Researcher: The target is UPF0235 protein EKL02_04625 from Burkholderiales, possibly one domain of it: MSRKEGKPATACLRLQVQVMPNAKRTGVAGMHGDALKIRLQAQPVEGKANEALVRFVADALALPKSAVAVSHGATSRRKLLEIVAPGMTTESVREALLARANAE

The starting design is a 67-residue minibinder: GLEEAKEVLRAYTAFEKRVNRALDRILARGGVSEETEEMIFAIEDSLFSVALFLIERRDEVARRENQ

Computed backbone of the complex, before any changes:
Amino acid sequence: MSRKEGKPATACLRLQVQVMPNAKRTGVAGMHGDALKIRLQAQPVEGKANEALVRFVADALALPKSAVAVSHGATSRRKLLEIVAPGMTTESVREALLARANAE
Amino acid sequence: GLEEAKEVLRAYTAFEKRVNRALDRILARGGVSEETEEMIFAIEDSLFSVALFLIERRDEVARRENQ
């Protein structure tokens, strides 16, 4: 009775980020190893940094906020994001976000 | 099994949080050398890498148990 076909979780990308809170402007700051560095204006308290991160990434990729979630590292500078972005790869997502740093 | 993989990840995540909090308190006090600061960040990076391995292991076990 249950359908096993079409589990769209396979379109979920995992993106490593390193967050730099208390910045004057939110933006992409380059790479640190495999992690994309992101400056956030948000204070590093409770869930504010995570909310700002999700909003920034979703906006930058033209996705709804529900497509982006912090799956690990909620209380850490190093975070893992899960992103539902059909038609993209982790590499193309990284490139799109880095391109925004250059356009600033 | 899956329950064991979940338990390991849960225990590791609690450990990771405790270590990261302690290291962040050291940084917040100030007075650490740039070398010490870099070592602290490297430790946090290493802890994160272990977490990624455990997350992938849990997911792999979950897929096998769904077979």

Where do they meet?

Modeller: Two binder helices face target strands bearing Arg14, Gln16, His32, His72 and Arg78 to Leu80, plus the loop from Gly73 to Arg77. Nothing here is measured; structures and outcomes alike are computer predictions.

Researcher: The binder's Ile55, on helix 2, packs against target His72. Assuming Ile55Asn were built, would it beat the starting design?

Modeller: Probably not; it is predicted to fall far short. No reliable binding arrangement emerges, perhaps because a small polar amide cannot replace a hydrocarbon against the histidine ring.

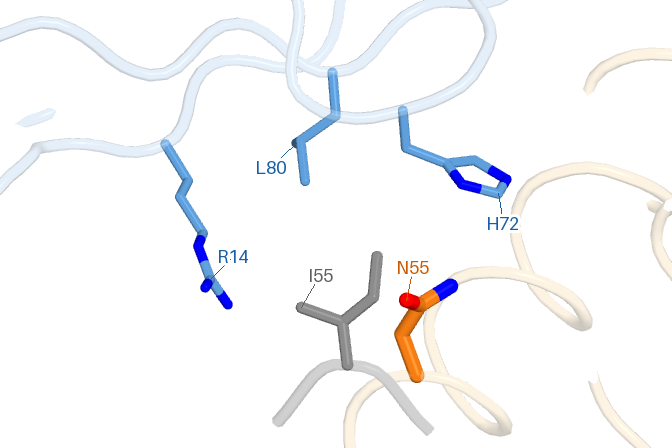
Ile55Asn near target Arg14, His72 and Leu80, with the old side chain gray, the new one orange and target residues blue. Only one of the repeated predictions is pictured each time, with dashes for its possible hydrogen bonds; the discussion ignores those that don't recur across predictions.

Researcher: On helix 1, Glu16 packs against and hydrogen-bonds to target His72, while Lys17 grazes Thr75. Suppose Glu16Met/Lys17Leu were present. Would binding be poorer?

Modeller: Yes, much poorer in the prediction. The binder's placement becomes uncertain. Methionine cannot reproduce that hydrogen bond, though either substitution could be responsible.

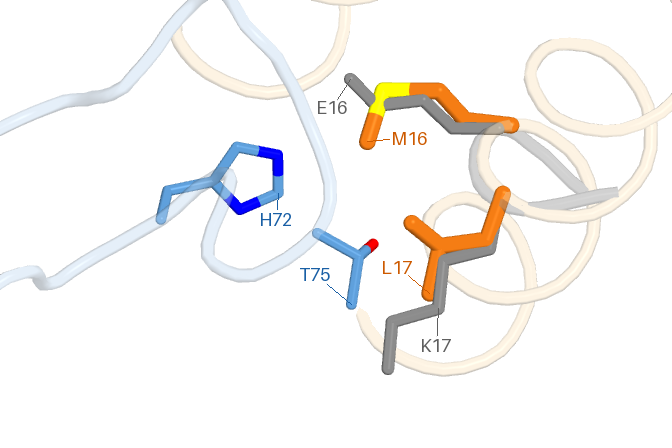
Glu16Met/Lys17Leu laid onto the earlier design's pose, beside target His72 and Thr75.

Researcher: Which way does affinity move with Glu16Val alone, at that same His72 contact?

Modeller: Downward, as modelled, again without a dependable pose. Valine probably lacks the reach and polarity to engage His72, and it suits helices less well.

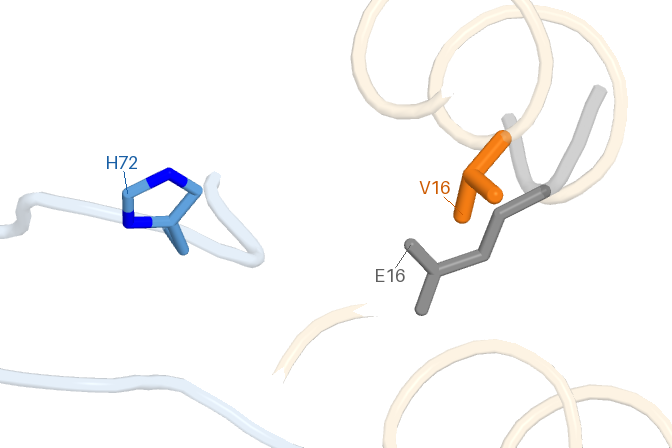
Glu16Val beside target His72.

Researcher: On helix 2, Leu52 packs against target Gln16 and Leu80, and Arg58 sits near the like-charged Arg14. Is Leu52Gly/Arg58Asp an improvement?

Modeller: No, a large predicted setback, with no settled pose. Aspartate should relieve the repulsion, but glycine removes packing and loosens the helix, which may outweigh any benefit.

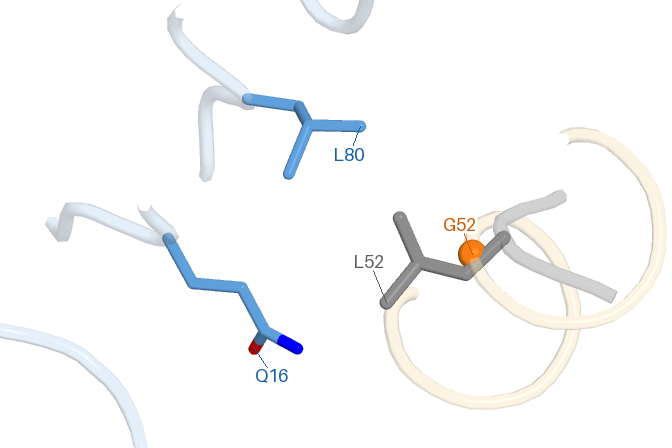
Leu52Gly beside target Gln16 and Leu80.

Researcher: Thr13 on helix 1 rests on target His72, and Phe41 on helix 2 rests on Arg77. Does Thr13Lys/Phe41Glu reduce affinity?

Modeller: No, computed affinity seems steady, so the starting design remains the running best. Lys13 still packs on His72. Glu41 hydrogen-bonds to target Gln18 and His32 and leans on the latter, perhaps compensating for the lost aromatic contact.

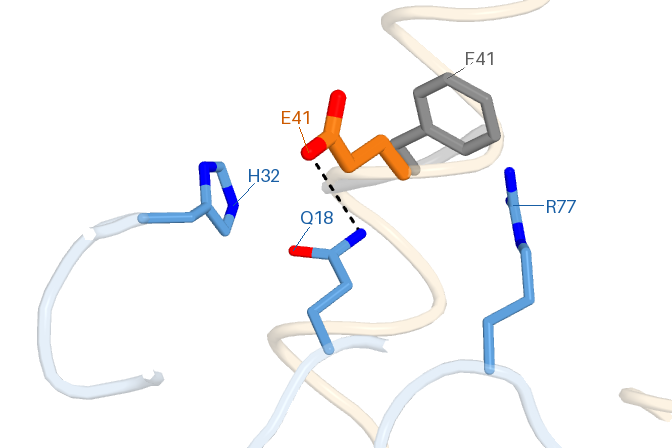
Phe41Glu among target Gln18, His32 and Arg77.

Researcher: Phe48, midway along helix 2, nestles among target Gln16, His72, Arg78, Lys79 and Leu80. Is binding lost with Phe48Tyr?

Modeller: Yes, predicted binding declines, and the docking is unreliable. Tyrosine adds only a hydroxyl, suggesting this spot has little room or tolerance for a polar group.

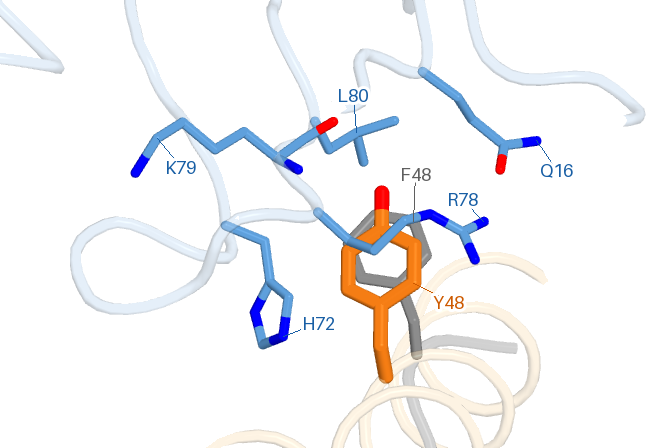
Phe48Tyr among target Gln16, His72, Arg78, Lys79 and Leu80.

Researcher: A turn before that phenylalanine, Glu44 forms a salt bridge with target Arg77. Would Glu44Arg/Phe48Glu beat the running best?

Modeller: Probably not; it is expected to bind far worse, and no convincing complex forms. Arginine would face another arginine while glutamate replaces a well-packed ring. Both look costly, but their effects cannot be separated.

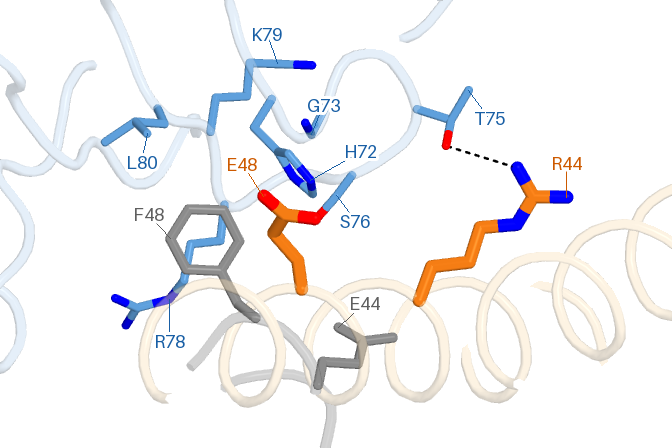
Glu44Arg/Phe48Glu near target His72, Thr75, Ser76, Arg78 and Leu80.

Researcher: Asn20 on helix 1 brushes target Ser76, and Phe41 still lies on Arg77. With Asn20Ser/Phe41Glu, would this be a poorer binder?

Modeller: No, a better one by prediction, and it becomes the running best. Ser20 lightly touches target Thr75 and Ser76, while Glu41 hydrogen-bonds to Gln18 and packs on His32. A smaller residue may fit the loop better, and an acid suits this basic surface. Glu41 gave no gain alongside Lys13, however, and neither substitution appears alone.

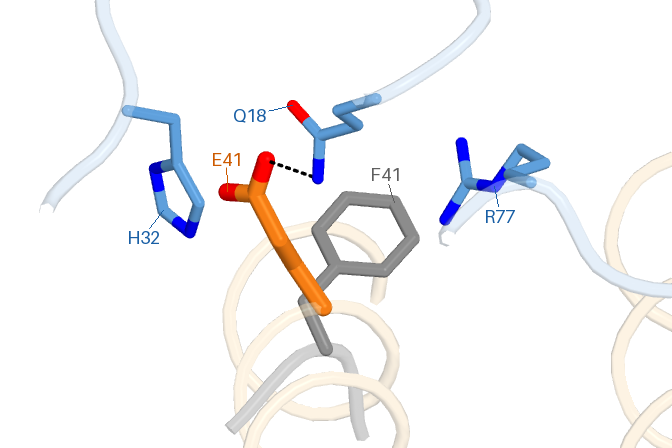
Phe41Glu with target Gln18, His32 and Arg77.

Researcher: Ala51 on helix 2 packs against target His72, the ring Glu16 hydrogen-bonds to. Where does affinity go with Glu16Pro/Ala51Ser?

Modeller: Sharply downward in the model, leaving no trustworthy pose. Proline likely disrupts helix 1, and serine makes a small nonpolar contact polar; either could contribute.

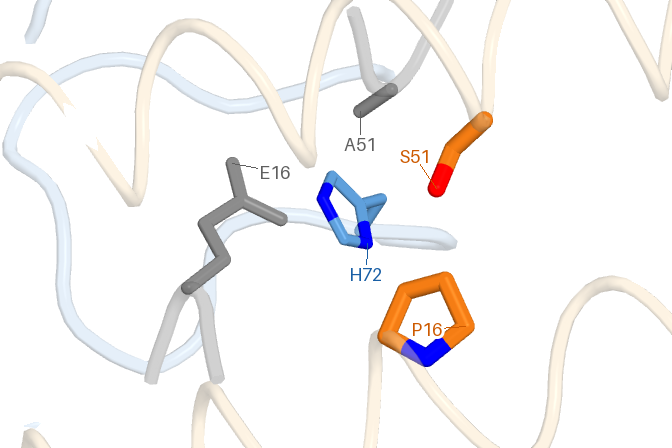
Glu16Pro/Ala51Ser around target His72.

Researcher: Ile55 packs on target His72, and Asp59, a turn later, forms a salt bridge with Arg14. Does Ile55Trp/Asp59Ile improve on the running best?

Modeller: No, it is a big step backward in predicted binding, with the pose in doubt. Tryptophan may be too bulky, and isoleucine cannot pair with arginine's charge.

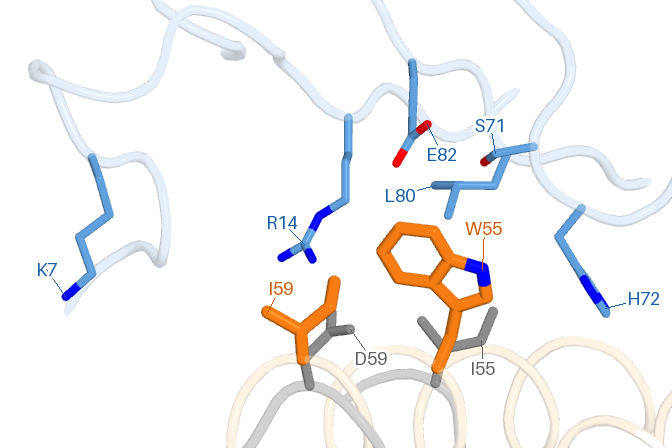
Ile55Trp/Asp59Ile near target Arg14, His72 and Leu80.

Researcher: Asp45 on helix 2 packs against and hydrogen-bonds to target His32, and forms a salt bridge with Arg78. Does Asp45Ser reduce affinity?

Modeller: Yes, modelled affinity seems to decrease. Ser45 only skims Arg78, and the binder's Glu41 stops packing on His32. The carboxylate apparently holds this polar patch together in a way a short, neutral side chain cannot.

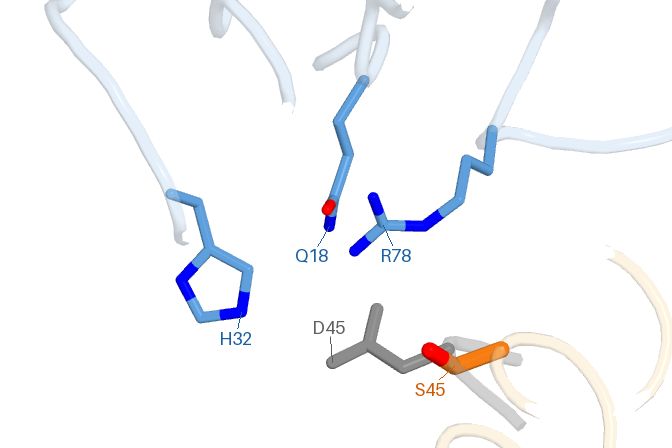
Asp45Ser near target Gln18, His32 and Arg78.

Researcher: Asp24 on helix 1 just reaches target Thr75, and Ala51 sits on His72. Is binding lost with Asp24Lys/Ala51Thr?

Modeller: No, a large gain is predicted, making this the running best. Lys24 still only grazes Thr75 and Thr51 packs on His72, but other contacts shift. The binder's Lys17 gains a backbone hydrogen bond with Thr75, and Ser20 packs against Thr75 and Ser76. Meanwhile Thr13 and Phe48 lose their packing on His72, and Glu16 its hydrogen bond. The binder may be settling toward the loop, though neither substitution can take sole credit.

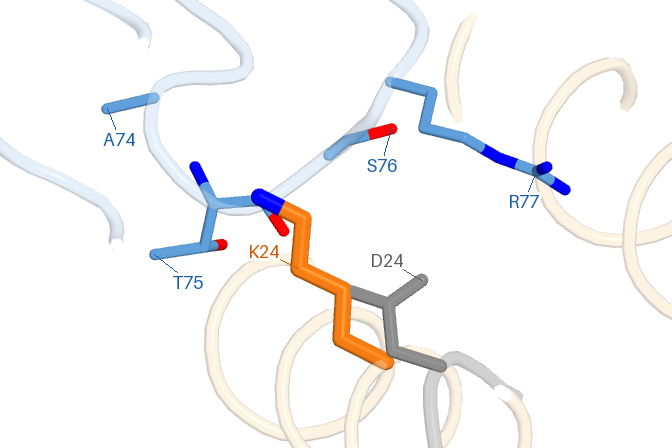
Asp24Lys beside target Ala74, Thr75, Ser76 and Arg77.

Researcher: Thr36, early in helix 2, makes no lasting target contact. Would a Thr36Val variant beat the running best?

Modeller: Probably not; they are predicted to be even, so threonine stays. Valine is similar in shape and also remains clear of the target.

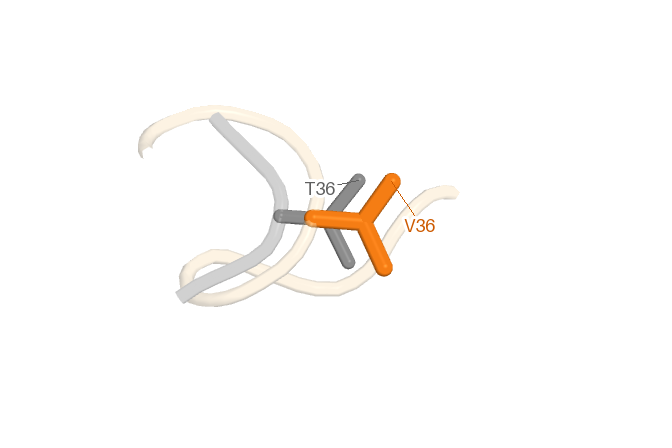
Thr36Val, with no target residue close enough to draw.

Researcher: Thr13 now barely reaches target His72, while Thr51 packs against it. Suppose Thr13Asn/Thr51Tyr were present. Would binding suffer?

Modeller: Yes, badly, according to the prediction. Asn13 grazes His72 and Tyr51 packs on it. The binder's Glu16 and Phe48 regain their His72 contacts, but Lys17 and Ser20 lose their grip on Thr75. Tyrosine's bulk may push the binder off the loop, though Asn13 could share the blame.

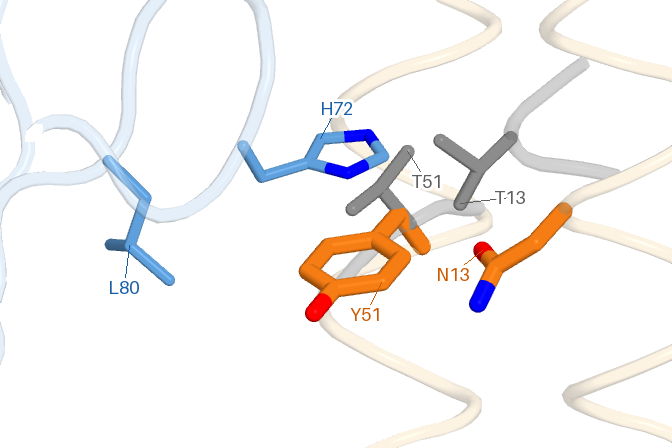
Thr13Asn/Thr51Tyr near target His72 and Leu80.

Researcher: On helix 1, Lys6 has no stable target contact and Leu27 brushes target Arg77. Which way does Lys6Tyr/Leu27Phe move affinity?

Modeller: Downward, as computed. Tyr6 stays off the target and Phe27 packs on Arg77, but the binder's Lys17 loses its backbone hydrogen bond with Thr75. The added packing may come at the expense of the loop's fit.

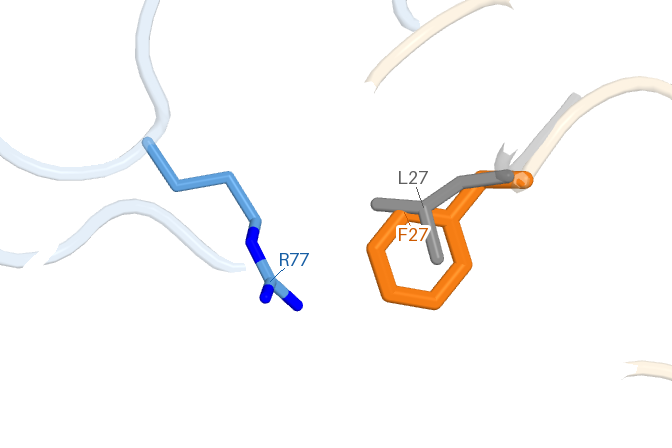
Leu27Phe beside target Arg77.

Researcher: Lys24 makes only glancing contact with target Thr75. Is Lys24Asn an improvement?

Modeller: Yes, a predicted improvement, and the new running best. Asn24 hydrogen-bonds to the backbone of Thr75, and the binder's Glu37 gains a salt bridge with Arg77, although the Lys17 hydrogen bond goes. A short, neutral amide seems well suited to this loop's backbone.

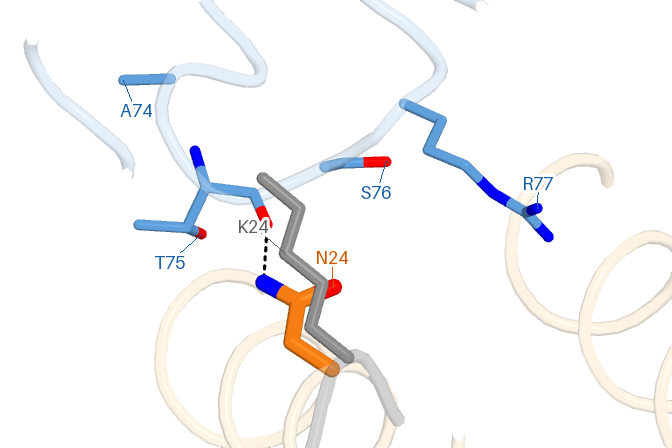
Lys24Asn beside target Ala74, Thr75, Ser76 and Arg77.

Researcher: Ile55 still packs on target His72. Does Ile55Gln reduce affinity?

Modeller: Yes, predicted affinity falls steeply. Gln55 merely brushes target Arg14, His72 and Leu80, and renewed His72 contacts from the binder's Glu16 and Phe48 do not rescue it. Together with the asparagine and tryptophan variants, this suggests a need for a medium-sized nonpolar side chain.

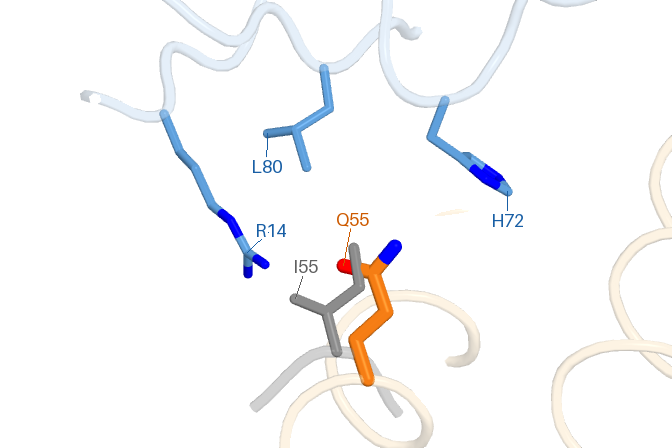
Ile55Gln near target Arg14, His72 and Leu80.

Researcher: Glu16 now lightly touches target Gly73, Thr75 and Ser76. Is binding lost with Glu16His?

Modeller: Yes, modelled binding declines sharply. His16 makes no persistent contact, and the binder loses the Glu37 salt bridge and Glu44 packing with target Arg77, plus Glu41's packing on His32. Glu16's faint contacts don't explain so large an effect. Its negative charge, removed in every variant here, may matter near this basic site.

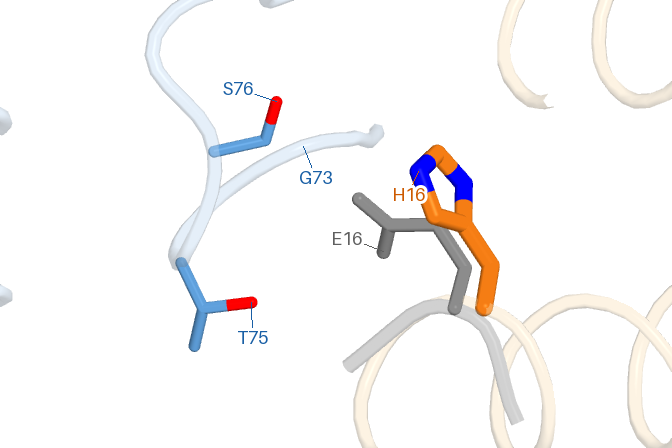
Glu16His near target Gly73, Thr75 and Ser76.

Researcher: Which design is best overall?

Modeller: The one carrying Asn20Ser/Asp24Asn/Phe41Glu/Ala51Thr. It has a confidently modelled interface and is predicted to bind far better than the start: GLEEAKEVLRAYTAFEKRVSRALNRILARGGVSEETEEMIEAIEDSLFSVTLFLIERRDEVARRENQ

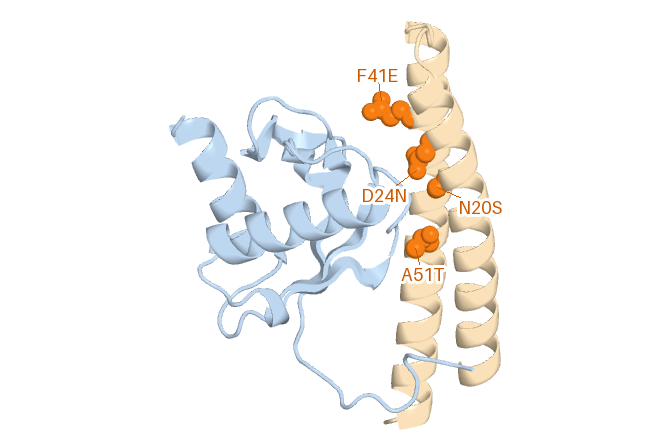
The final complex, with the target pale blue, the binder pale orange and side chains that differ from the start as orange spheres.

Researcher: What does this target want from a binder?

Modeller: The predictions favor compact packing along helix 2: Phe48 against target Gln16 and Arg78 to Leu80, Leu52 on Leu80, and Thr51 and Ile55 on His72. Acids surround that patch, with Glu37 and Glu44 pairing with target Arg77, Asp45 with His32 and Arg78, Glu41 with Gln18 and His32, and Asp59 with Arg14.

On helix 1, they favor small polar residues, Ser20 and Asn24, against the target's Thr75 loop. Lys17 and Arg21 also pack on Thr75, and Arg21 forms a salt bridge with target Glu46.

They disfavor replacing Glu16 or Asp45, adding a hydroxyl to Phe48, or putting a polar amide at 55. Bulky aromatics at 27, 51 and 55 and glycine at 52 also look unwise, though each appears only alongside another substitution.